# Minibinder design against a DUF721 domain-containing protein

The target is a DUF721 domain-containing protein from Thermodesulfobacterium.

Target sequence: MFSFKEILKELNLPPEVKKSIIALELAQKNWEKVIHPDFFKKTKPYSFNHGTLVIEVPNHYYLQILSSQALEILERLESFAPSDLKPLFKNLKFIINPSLEKET

Starting binder sequence: SKLEKKIDKVFKDMGDDLRKVKIKAVKKVERKGADEEVIDFLIIILRVLKNNGLDNEDEIESVIEKILG

Structure prediction before any mutation:
Amino acid sequence: MFSFKEILKELNLPPEVKKSIIALELAQKNWEKVIHPDFFKKTKPYSFNHGTLVIEVPNHYYLQILSSQALEILERLESFAPSDLKPLFKNLKFIINPSLEKET
Amino acid sequence: SKLEKKIDKVFKDMGDDLRKVKIKAVKKVERKGADEEVIDFLIIILRVLKNNGLDNEDEIESVIEKILG
Repeated sequence: MFSFKEILKELNLPPEVKKSIIALELAQKNWEKVIHPDFFKKTKPYSFNHGTLVIEVPNHYYLQILSSQALEILERLESFAPSDLKPLFKNLKFIINPSLEKET
Repeated sequence: SKLEKKIDKVFKDMGDDLRKVKIKAVKKVERKGADEEVIDFLIIILRVLKNNGLDNEDEIESVIEKILG
């Protein structure tokens, strides 16, 4: 297994930047477990900053549906967070990227 | 290759002229190969660096050397 922790130790980056890398990797790696199967193919975690995960969605329909599930999504994301980093995922932000409508 | 396309895409998303650094990354993948997991991790790091204003040529080159060897 590829060791992300050891690689991050060798990178000379600010601790908050390393935390963002860890959070974004966790979200992307576990995305199929966080988002209902009907929606995960056209959505993706885009960035992470100070406890907020930014999620790209293809249109306002996806935004409305996922926003209504925000608490459940946060709980699932946090379940993957290492205990020494909790609370890691504090809030969600959604941005619309229409190019995701073309992805399968 | 699929991995080389992923590298091309992330460098296009980062904007301007990191062309020399992109070429180095592509050459390393061609010569040594790389697992898709490694490339996906590199892309995450590059995106976080861009979002934090740390995406200068020296920083990106250092990351590529650490990740791809």

All structures and binding effects described here are model predictions, and experiments might show something different.

## 1. Ile7→Val/Ile44→Thr

This mutant ranked worse than the starting binder, which remained the working design. Ile44, in the binder's third helix, had lain against target Ile21, Leu24, Glu25 and Gln28. The smaller, polar threonine kept Leu24 and hydrogen-bonded to Gln28, but no longer reached Ile21 or Glu25. Binder position 7, in the first helix, had no lasting target contact with either side chain. The cost could have come from reduced coverage of the target helix, from altered packing within the binder, or from both.

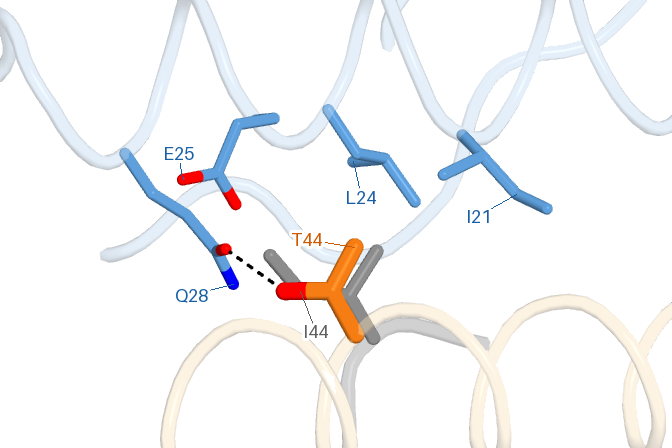
Ile44→Thr beside target Ile21, Leu24, Glu25 and Gln28, with the old side chain in gray, the new one in orange and target residues in blue. In every panel, a dashed line is a polar contact in that particular model; the description keeps to bonds found in a majority of the models.

## 2. Val38→Thr/Ile64→Val

The ranking hardly moved, and neither swap was kept. Val38, early in the third helix, had rested on target Phe2. Threonine, similar in shape but with a hydroxyl in place of a methyl, only grazed that ring. Position 64, in the fourth helix, made no persistent target contact before or after, while binder Leu54 picked up target Pro14. A close fit to Phe2 appeared to be dispensable.

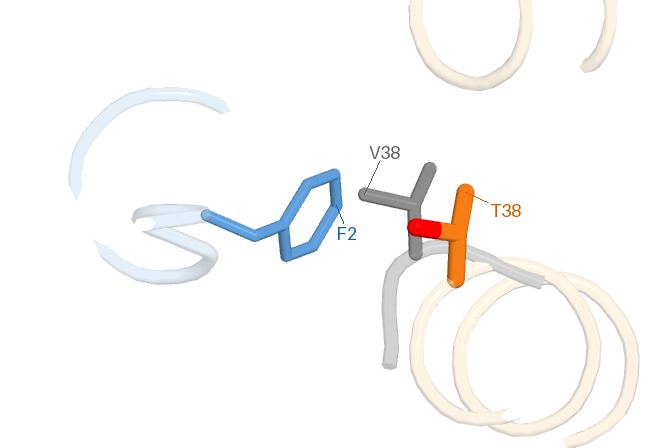
Val38→Thr next to target Phe2.

## 3. Phe41→Leu/Val63→Ala

The modelled interaction became much weaker, so the working design stayed as it was. Phe41, in the third helix, had reached into a hydrophobic cluster of target Phe2, Phe4, Ile7, Leu8 and Ile21. Leucine retained only Phe4, and a new contact between binder Ile45 and target Leu11 did not make up the difference. Position 63, in the fourth helix, brushed target Leu11 as either valine or alanine. Losing the broad aromatic ring was the likelier cause, although the swaps were not separated.

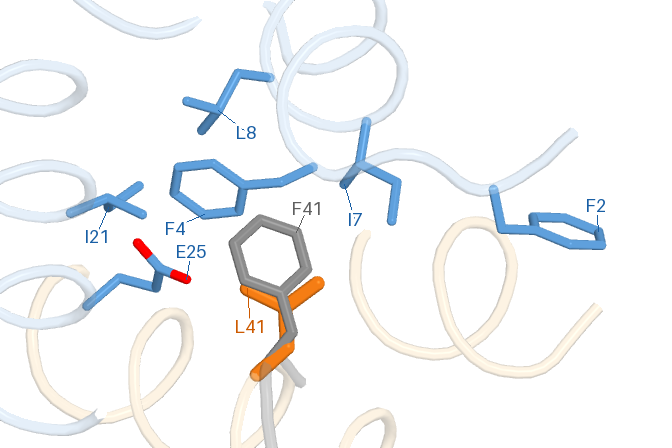
Phe41→Leu among target Phe2, Phe4, Ile7, Leu8, Ile21 and Glu25.

## 4. Ile44→Thr/Ile67→Gln

This pair ranked far worse and was dropped. The mutant could not be placed reliably on the target, leaving no new contacts to interpret. In the working design, Ile44 covered the target helix around Ile21 and Leu24, and Ile67, in the fourth helix, met target Ile7. Making both side chains polar may have removed too much hydrophobic surface at once.

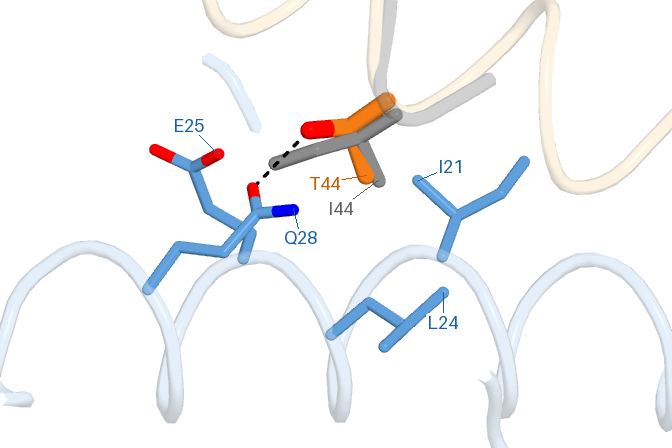
Ile44→Thr with target Ile21, Leu24, Glu25 and Gln28.

## 5. Leu54→Glu/Asp55→Ala

A weaker modelled interaction left the working design unchanged. Both positions lie in the loop between the binder's third and fourth helices. Leu54 had touched target Val17, whereas glutamate found no stable partner, and position 55 had none in either form. More distant contacts also disappeared: binder Phe41, Leu49 and Ile67 let go of target Leu8, Leu13 and Ile7, respectively. That spread suggested a shift in how the binder sat, which could not be assigned to either swap alone.

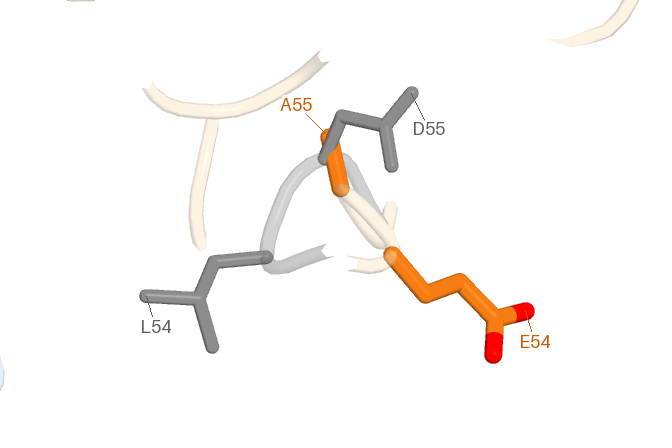
Leu54→Glu/Asp55→Ala, with the old binder superimposed on the new pose and no target residue near enough to be drawn.

## 6. Ile44→Gln/Lys66→Glu

The mutant ranked much worse and was set aside. No dependable bound arrangement emerged, so only the old contacts offered clues. Lys66, in the fourth helix, had lain against target Glu10 and Leu11 and hydrogen-bonded to the Glu10 backbone. A glutamate there would be expected to repel Glu10. Glutamine at 44 also put a flexible polar group where isoleucine had met target Ile21 and Leu24, and either change could have contributed.

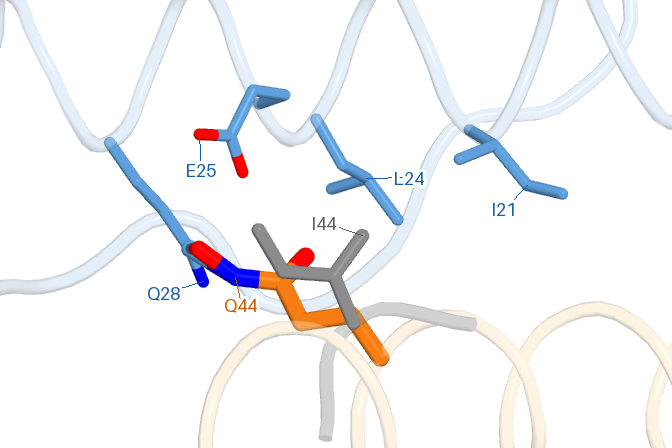
Ile44→Gln near target Ile21, Leu24, Glu25 and Gln28.

## 7. Asn52→His/Glu59→Thr

With these swaps the modelled interaction grew stronger, and the mutant became the working design. Asn52, at the end of the third helix, had contacted only target Val17. Histidine kept that contact and extended to Asn49 on a target strand, lying against it and forming a hydrogen bond. Its ring offers both a flat surface and polar nitrogens, which plausibly suited this mixed site.

Binder Arg47 also gained a hydrogen bond to target Tyr46, and binder Leu54 traded target Val17 for Pro14. Position 59, in the fourth helix, remained marginal, skimming target Asn12 and Leu13 as glutamate and only Leu13 as threonine. The contacts pointed toward His52, without excluding a contribution from Thr59.

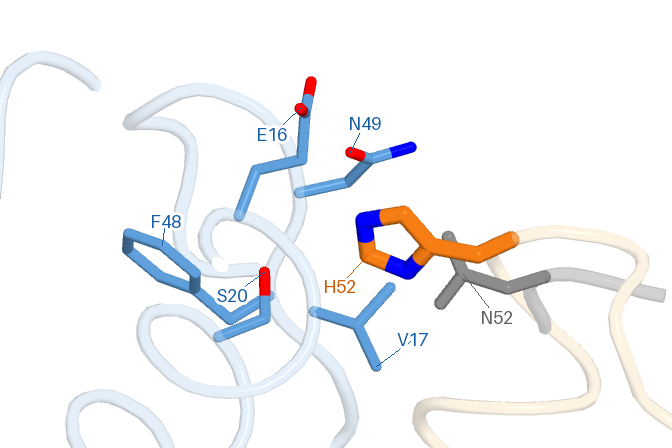
Asn52→His amid target Glu16, Val17, Ser20, Phe48 and Asn49.

## 8. Leu49→Met/Lys66→Arg

This mutant ranked about level with the working design and was not adopted. Methionine at 49, in the third helix, met target Leu13 as leucine had, and arginine at 66 lay on target Leu11 as lysine had. Binder Leu54 regained target Val17. Each swap preserved the character of its position, hydrophobic at 49 and long and positively charged at 66, which probably explained the tolerance.

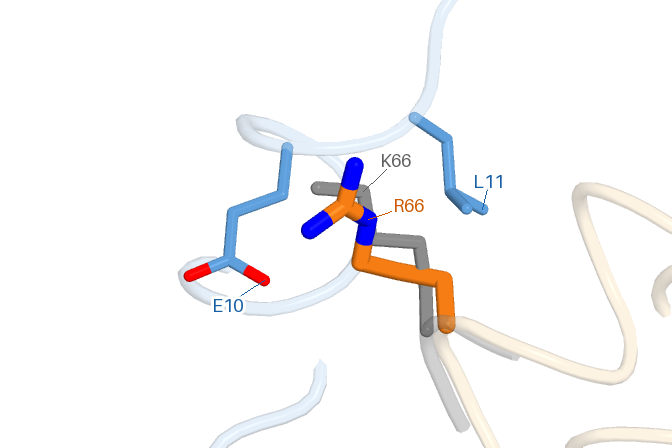
Lys66→Arg alongside target Glu10 and Leu11.

## 9. Lys5→Arg/Leu54→Glu

The pair ranked better and was carried forward. Position 5, in the first helix, had no sustained target contact with either residue. In the loop, Leu54 had rested on target Pro14, while glutamate only skirted Pro14 and Val17. Nearby, binder His52 added contacts with target Glu16 and Ser20, including a hydrogen bond to Ser20. Binder Phe41 lost target Ile7, and binder Leu49 lost target Leu13.

The gain may have come indirectly, through a better seating of His52. Leu54→Glu had also been part of mutant 5, which ranked worse and had Ala55 and the original Asn52, so glutamate could not be called favorable in itself.

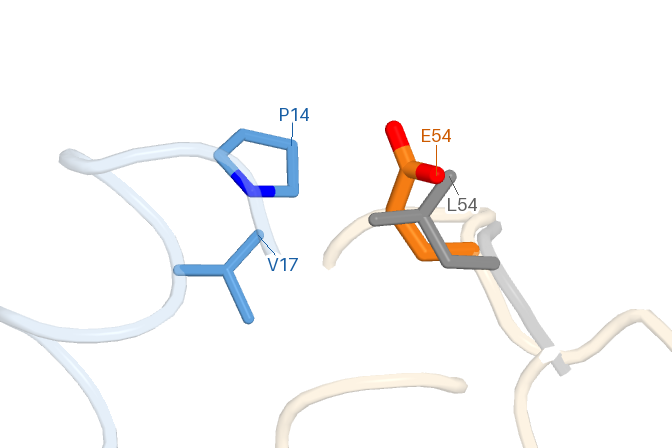
Leu54→Glu near target Pro14 and Val17.

## 10. Phe41→Leu/Arg47→Lys

The modelled interaction weakened, and both swaps were discarded. Phe41 had been touching target Phe4, Leu8, Ile21 and Glu25, and leucine again held only Phe4. In the same binder helix, Arg47 had lain against target Tyr46, which lysine scarcely reached without arginine's flat guanidinium group. Binder Leu49 and Val63 gained target Leu13 and Leu11, respectively, but did not compensate. Together with mutant 3, this suggested that leucine was too small to span the site at 41.

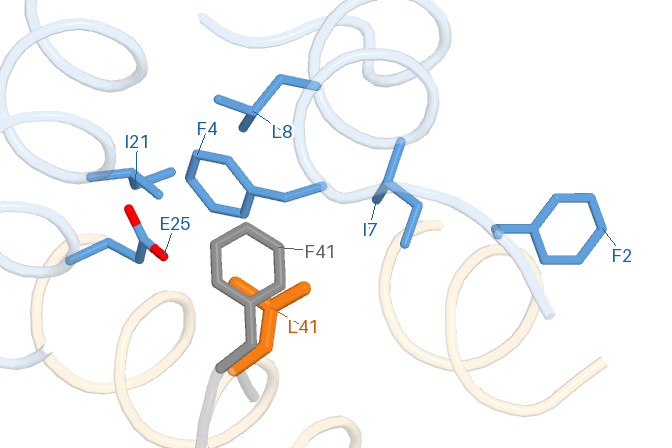
Phe41→Leu facing target Phe2, Phe4, Ile7, Leu8, Ile21 and Glu25.

## 11. Asp8→Ala/Val38→Thr

This mutant ranked below the working design and was not kept. Threonine at 38 preserved valine's contact with target Phe2, and position 8, in the first helix, had no regular target partner before or after. The contacts did not explain the decline. Since Val38→Thr had been tolerated in mutant 2, an effect of Asp8→Ala within the binder was one possibility.

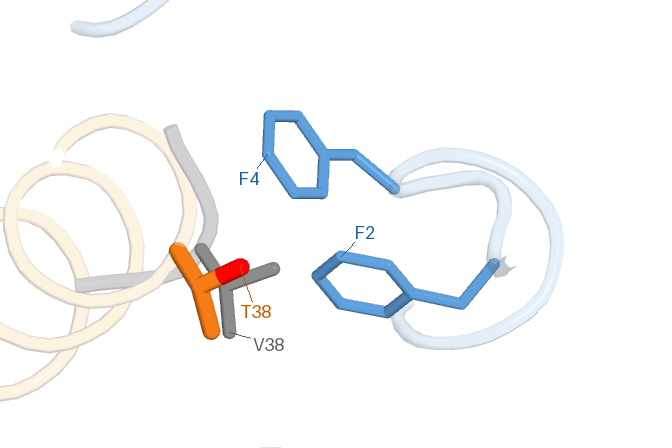
Val38→Thr beside target Phe2 and Phe4.

## 12. Asp13→Ser/Val48→Ile

The modelled interaction was essentially unchanged, as was the working design. Val48, in the third helix, had sat on target Val17, Ser20 and Ile21. The larger isoleucine kept Ser20 and Ile21, gave up Val17 and reached Leu24 and Phe48. Binder Asn51 gained a hydrogen bond to target Ser47, while serine at 13, in the first helix, lost aspartate's faint contact with target Tyr46. The site at 48 seemed to have room for an extra carbon, though the added contacts brought no net benefit.

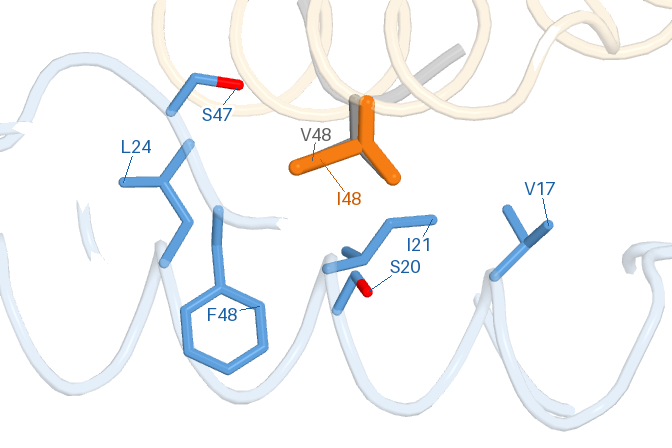
Val48→Ile surrounded by target Val17, Ser20, Ile21, Leu24, Ser47 and Phe48.

## 13. Arg19→Asn/Val38→Thr

Here too the ranking stayed about the same, and the swaps were left behind. Position 19, in the second helix, did not engage the target with either side chain. Threonine at 38 lost valine's hold on target Phe2 and only lightly touched Met1 and Phe4, while binder Val63 gained target Leu11. As in mutant 2, loosening the contact with the target's N-terminus appeared to cost little.

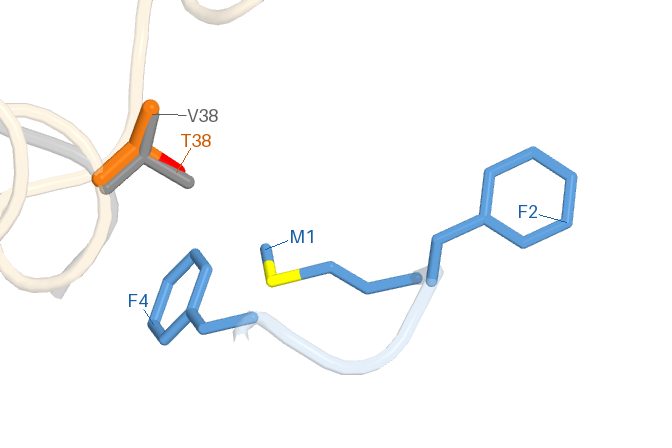
Val38→Thr by target Met1, Phe2 and Phe4.

## 14. Ile45→Val/Val48→Tyr

The mutant ranked far worse and was rejected. Its position on the target was too uncertain for contacts to be read. Ile45 and Val48, a turn apart in the third helix, had both pressed on target Ile21, with Val48 also meeting Val17 and Ser20. Tyrosine may have been too bulky for a site that accepted isoleucine, and shortening residue 45 may have loosened the fit further.

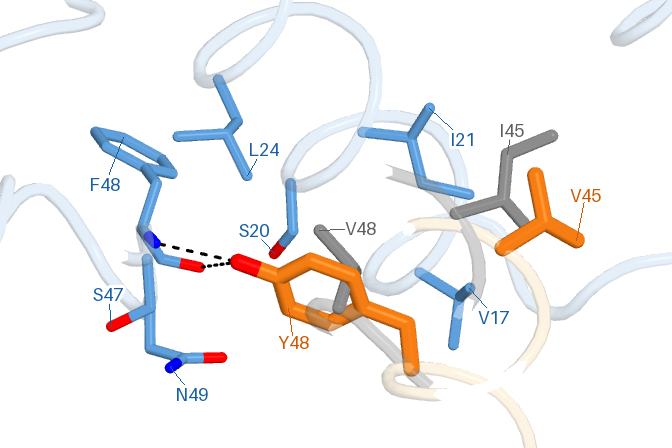
Val48→Tyr and Ile45→Val with target Val17, Ser20, Ile21, Leu24, Ser47, Phe48 and Asn49.

## 15. Ile44→Lys/Ile67→Tyr

These swaps made the modelled interaction weaker and were not retained. Lysine at 44 kept target Leu24, formed a salt bridge with Glu25 and hydrogen-bonded to Gln28, but lost isoleucine's contact with Ile21. Tyrosine at 67 kept target Ile7, added Phe4 and Leu11, and hydrogen-bonded to the backbone of Phe4 and Leu8.

Other contacts rearranged as well. Binder Val38 moved from target Phe2 to Phe4, binder Phe41 exchanged target Leu8 for Lys5, and binder Asn51 gained a backbone hydrogen bond to target Asn49. The new polar bonds may not have repaid the cost of stripping water from those groups and disturbing the hydrophobic fit.

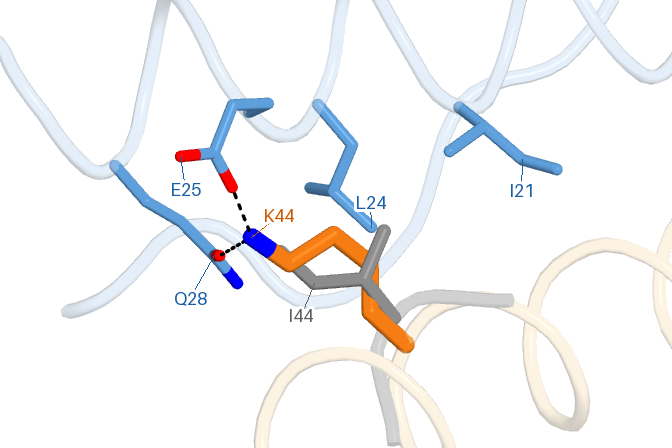
Ile44→Lys against target Ile21, Leu24, Glu25 and Gln28.

## 16. Asn51→Tyr/His52→Arg

This combination ranked worse, so the working design stood. Near the end of the third helix, Asn51 had only brushed target Ser47, Phe48 and Asn49, whereas tyrosine settled against target Ser47, Asn49 and Val54. Arginine at 52 kept target Val17 and the hydrogen bond to Asn49, but lost histidine's contacts with Glu16 and Ser20 and its close fit to Asn49.

Elsewhere, binder Phe41 and Val48 gained target Ile7 and Leu24, respectively, and binder Arg47 made a backbone hydrogen bond to target Ser47. The compact histidine probably bridged the target's helix and strand better than arginine, although Tyr51 may have shared the blame.

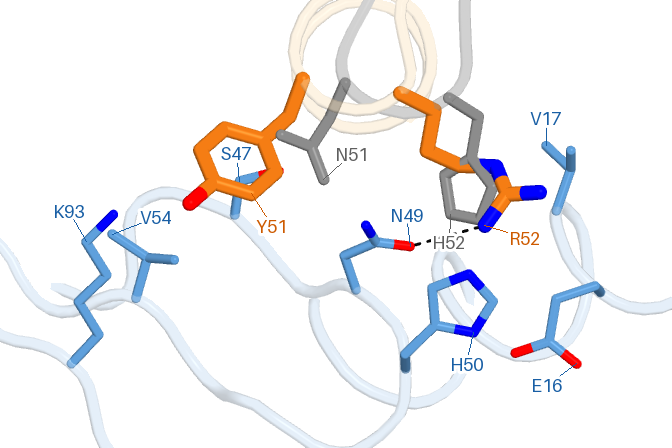
His52→Arg and Asn51→Tyr with target Glu16, Val17, Ser47, Asn49, His50, Val54 and Lys93.

## 17. Glu37→Asp/Asn51→Ala

The modelled interaction strengthened, making this mutant the new working design. At the start of the third helix, aspartate at 37 touched target Phe4 just as glutamate had. Alanine at 51 replaced asparagine's glancing contacts along the target strand with a backbone hydrogen bond to Asn49. Binder Val48 gained target Leu24, and binder Phe41 lost target Leu8. A small, helix-favoring residue may have let the binder settle more closely against the strand, but its effect was not isolated from that of Asp37.

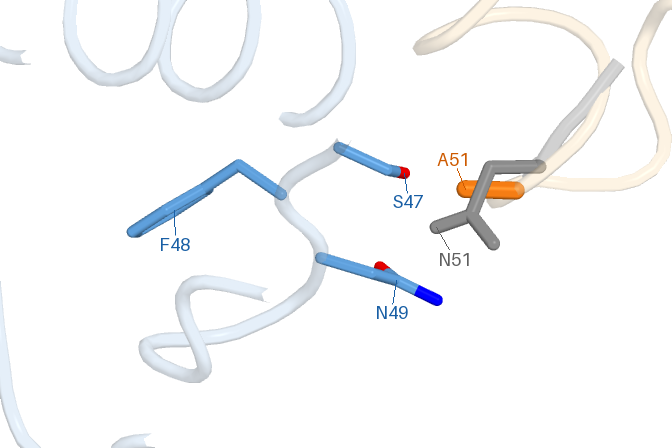
Asn51→Ala next to target Ser47, Phe48 and Asn49.

## 18. Asp13→Glu/Ile44→Thr

The mutant ranked much like the working design and did not replace it. Threonine at 44 again kept target Leu24 and hydrogen-bonded to Gln28 while losing Ile21 and Glu25. The longer glutamate at 13 turned a faint contact with target Tyr46 into a close one with a hydrogen bond. Meanwhile, binder Arg47 lost its own hydrogen bond to Tyr46, binder Phe41 lost target Glu25, and binder Lys9 came near the like-charged target Lys44. Gains and losses may have cancelled, or threonine may simply have cost little in this background.

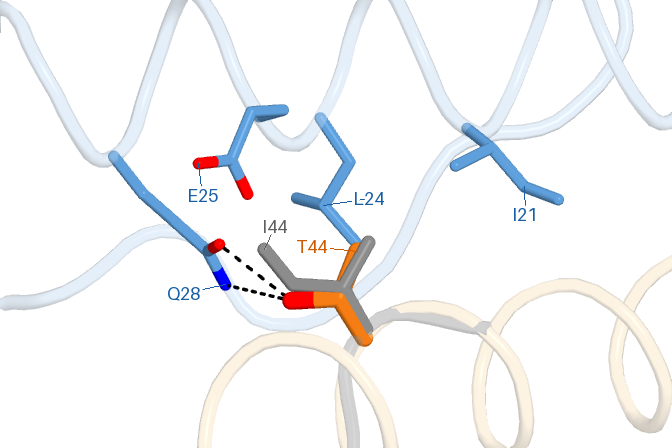
Ile44→Thr opposite target Ile21, Leu24, Glu25 and Gln28.

## The final design

Mutant 17 was the best design overall, ranking far better than the starting binder, with a confidently predicted interface. It carried Lys5→Arg/Glu37→Asp/Asn51→Ala/Asn52→His/Leu54→Glu/Glu59→Thr, accumulated from mutants 7, 9 and 17.

Final binder sequence: SKLERKIDKVFKDMGDDLRKVKIKAVKKVERKGADEDVIDFLIIILRVLKAHGEDNEDTIESVIEKILG

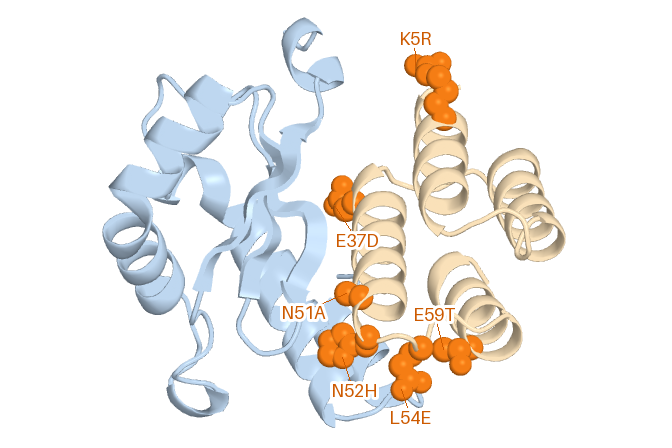
The whole final complex, with the target in pale blue, the binder in pale orange and the side chains that differ from the start as orange spheres.

## What the target wants from a binder

The predictions favored a hydrophobic face on the binder's third helix, with Phe41, Ile44, Ile45 and Val48 gathered around target Ile21 and extending to Phe4 and Leu24. The preference was for an aromatic ring at 41, isoleucine at 44 and 45, and valine or isoleucine at 48. No mutant with a polar residue at 44 ranked better, even with new hydrogen bonds, although threonine was tolerated once. Position 38 seemed more forgiving.

Along the target strand, the favored arrangement had arginine at 47 on Tyr46, a small residue at 51 with a backbone hydrogen bond to Asn49, and histidine at 52 linking Ser20 and Asn49. In the fourth helix, it had a positive side chain at 66, where the final lysine formed a salt bridge with target Glu10, and isoleucine at 67 against target Ile7.

The predictions argued against shrinking Phe41, placing a bulky ring at 48, putting a negative charge at 66, or making 44 and 67 polar together. Because swaps were always tested in pairs, these preferences remained inferences. They consistently pointed to preserving the hydrophobic center and refining the polar contacts at its edge.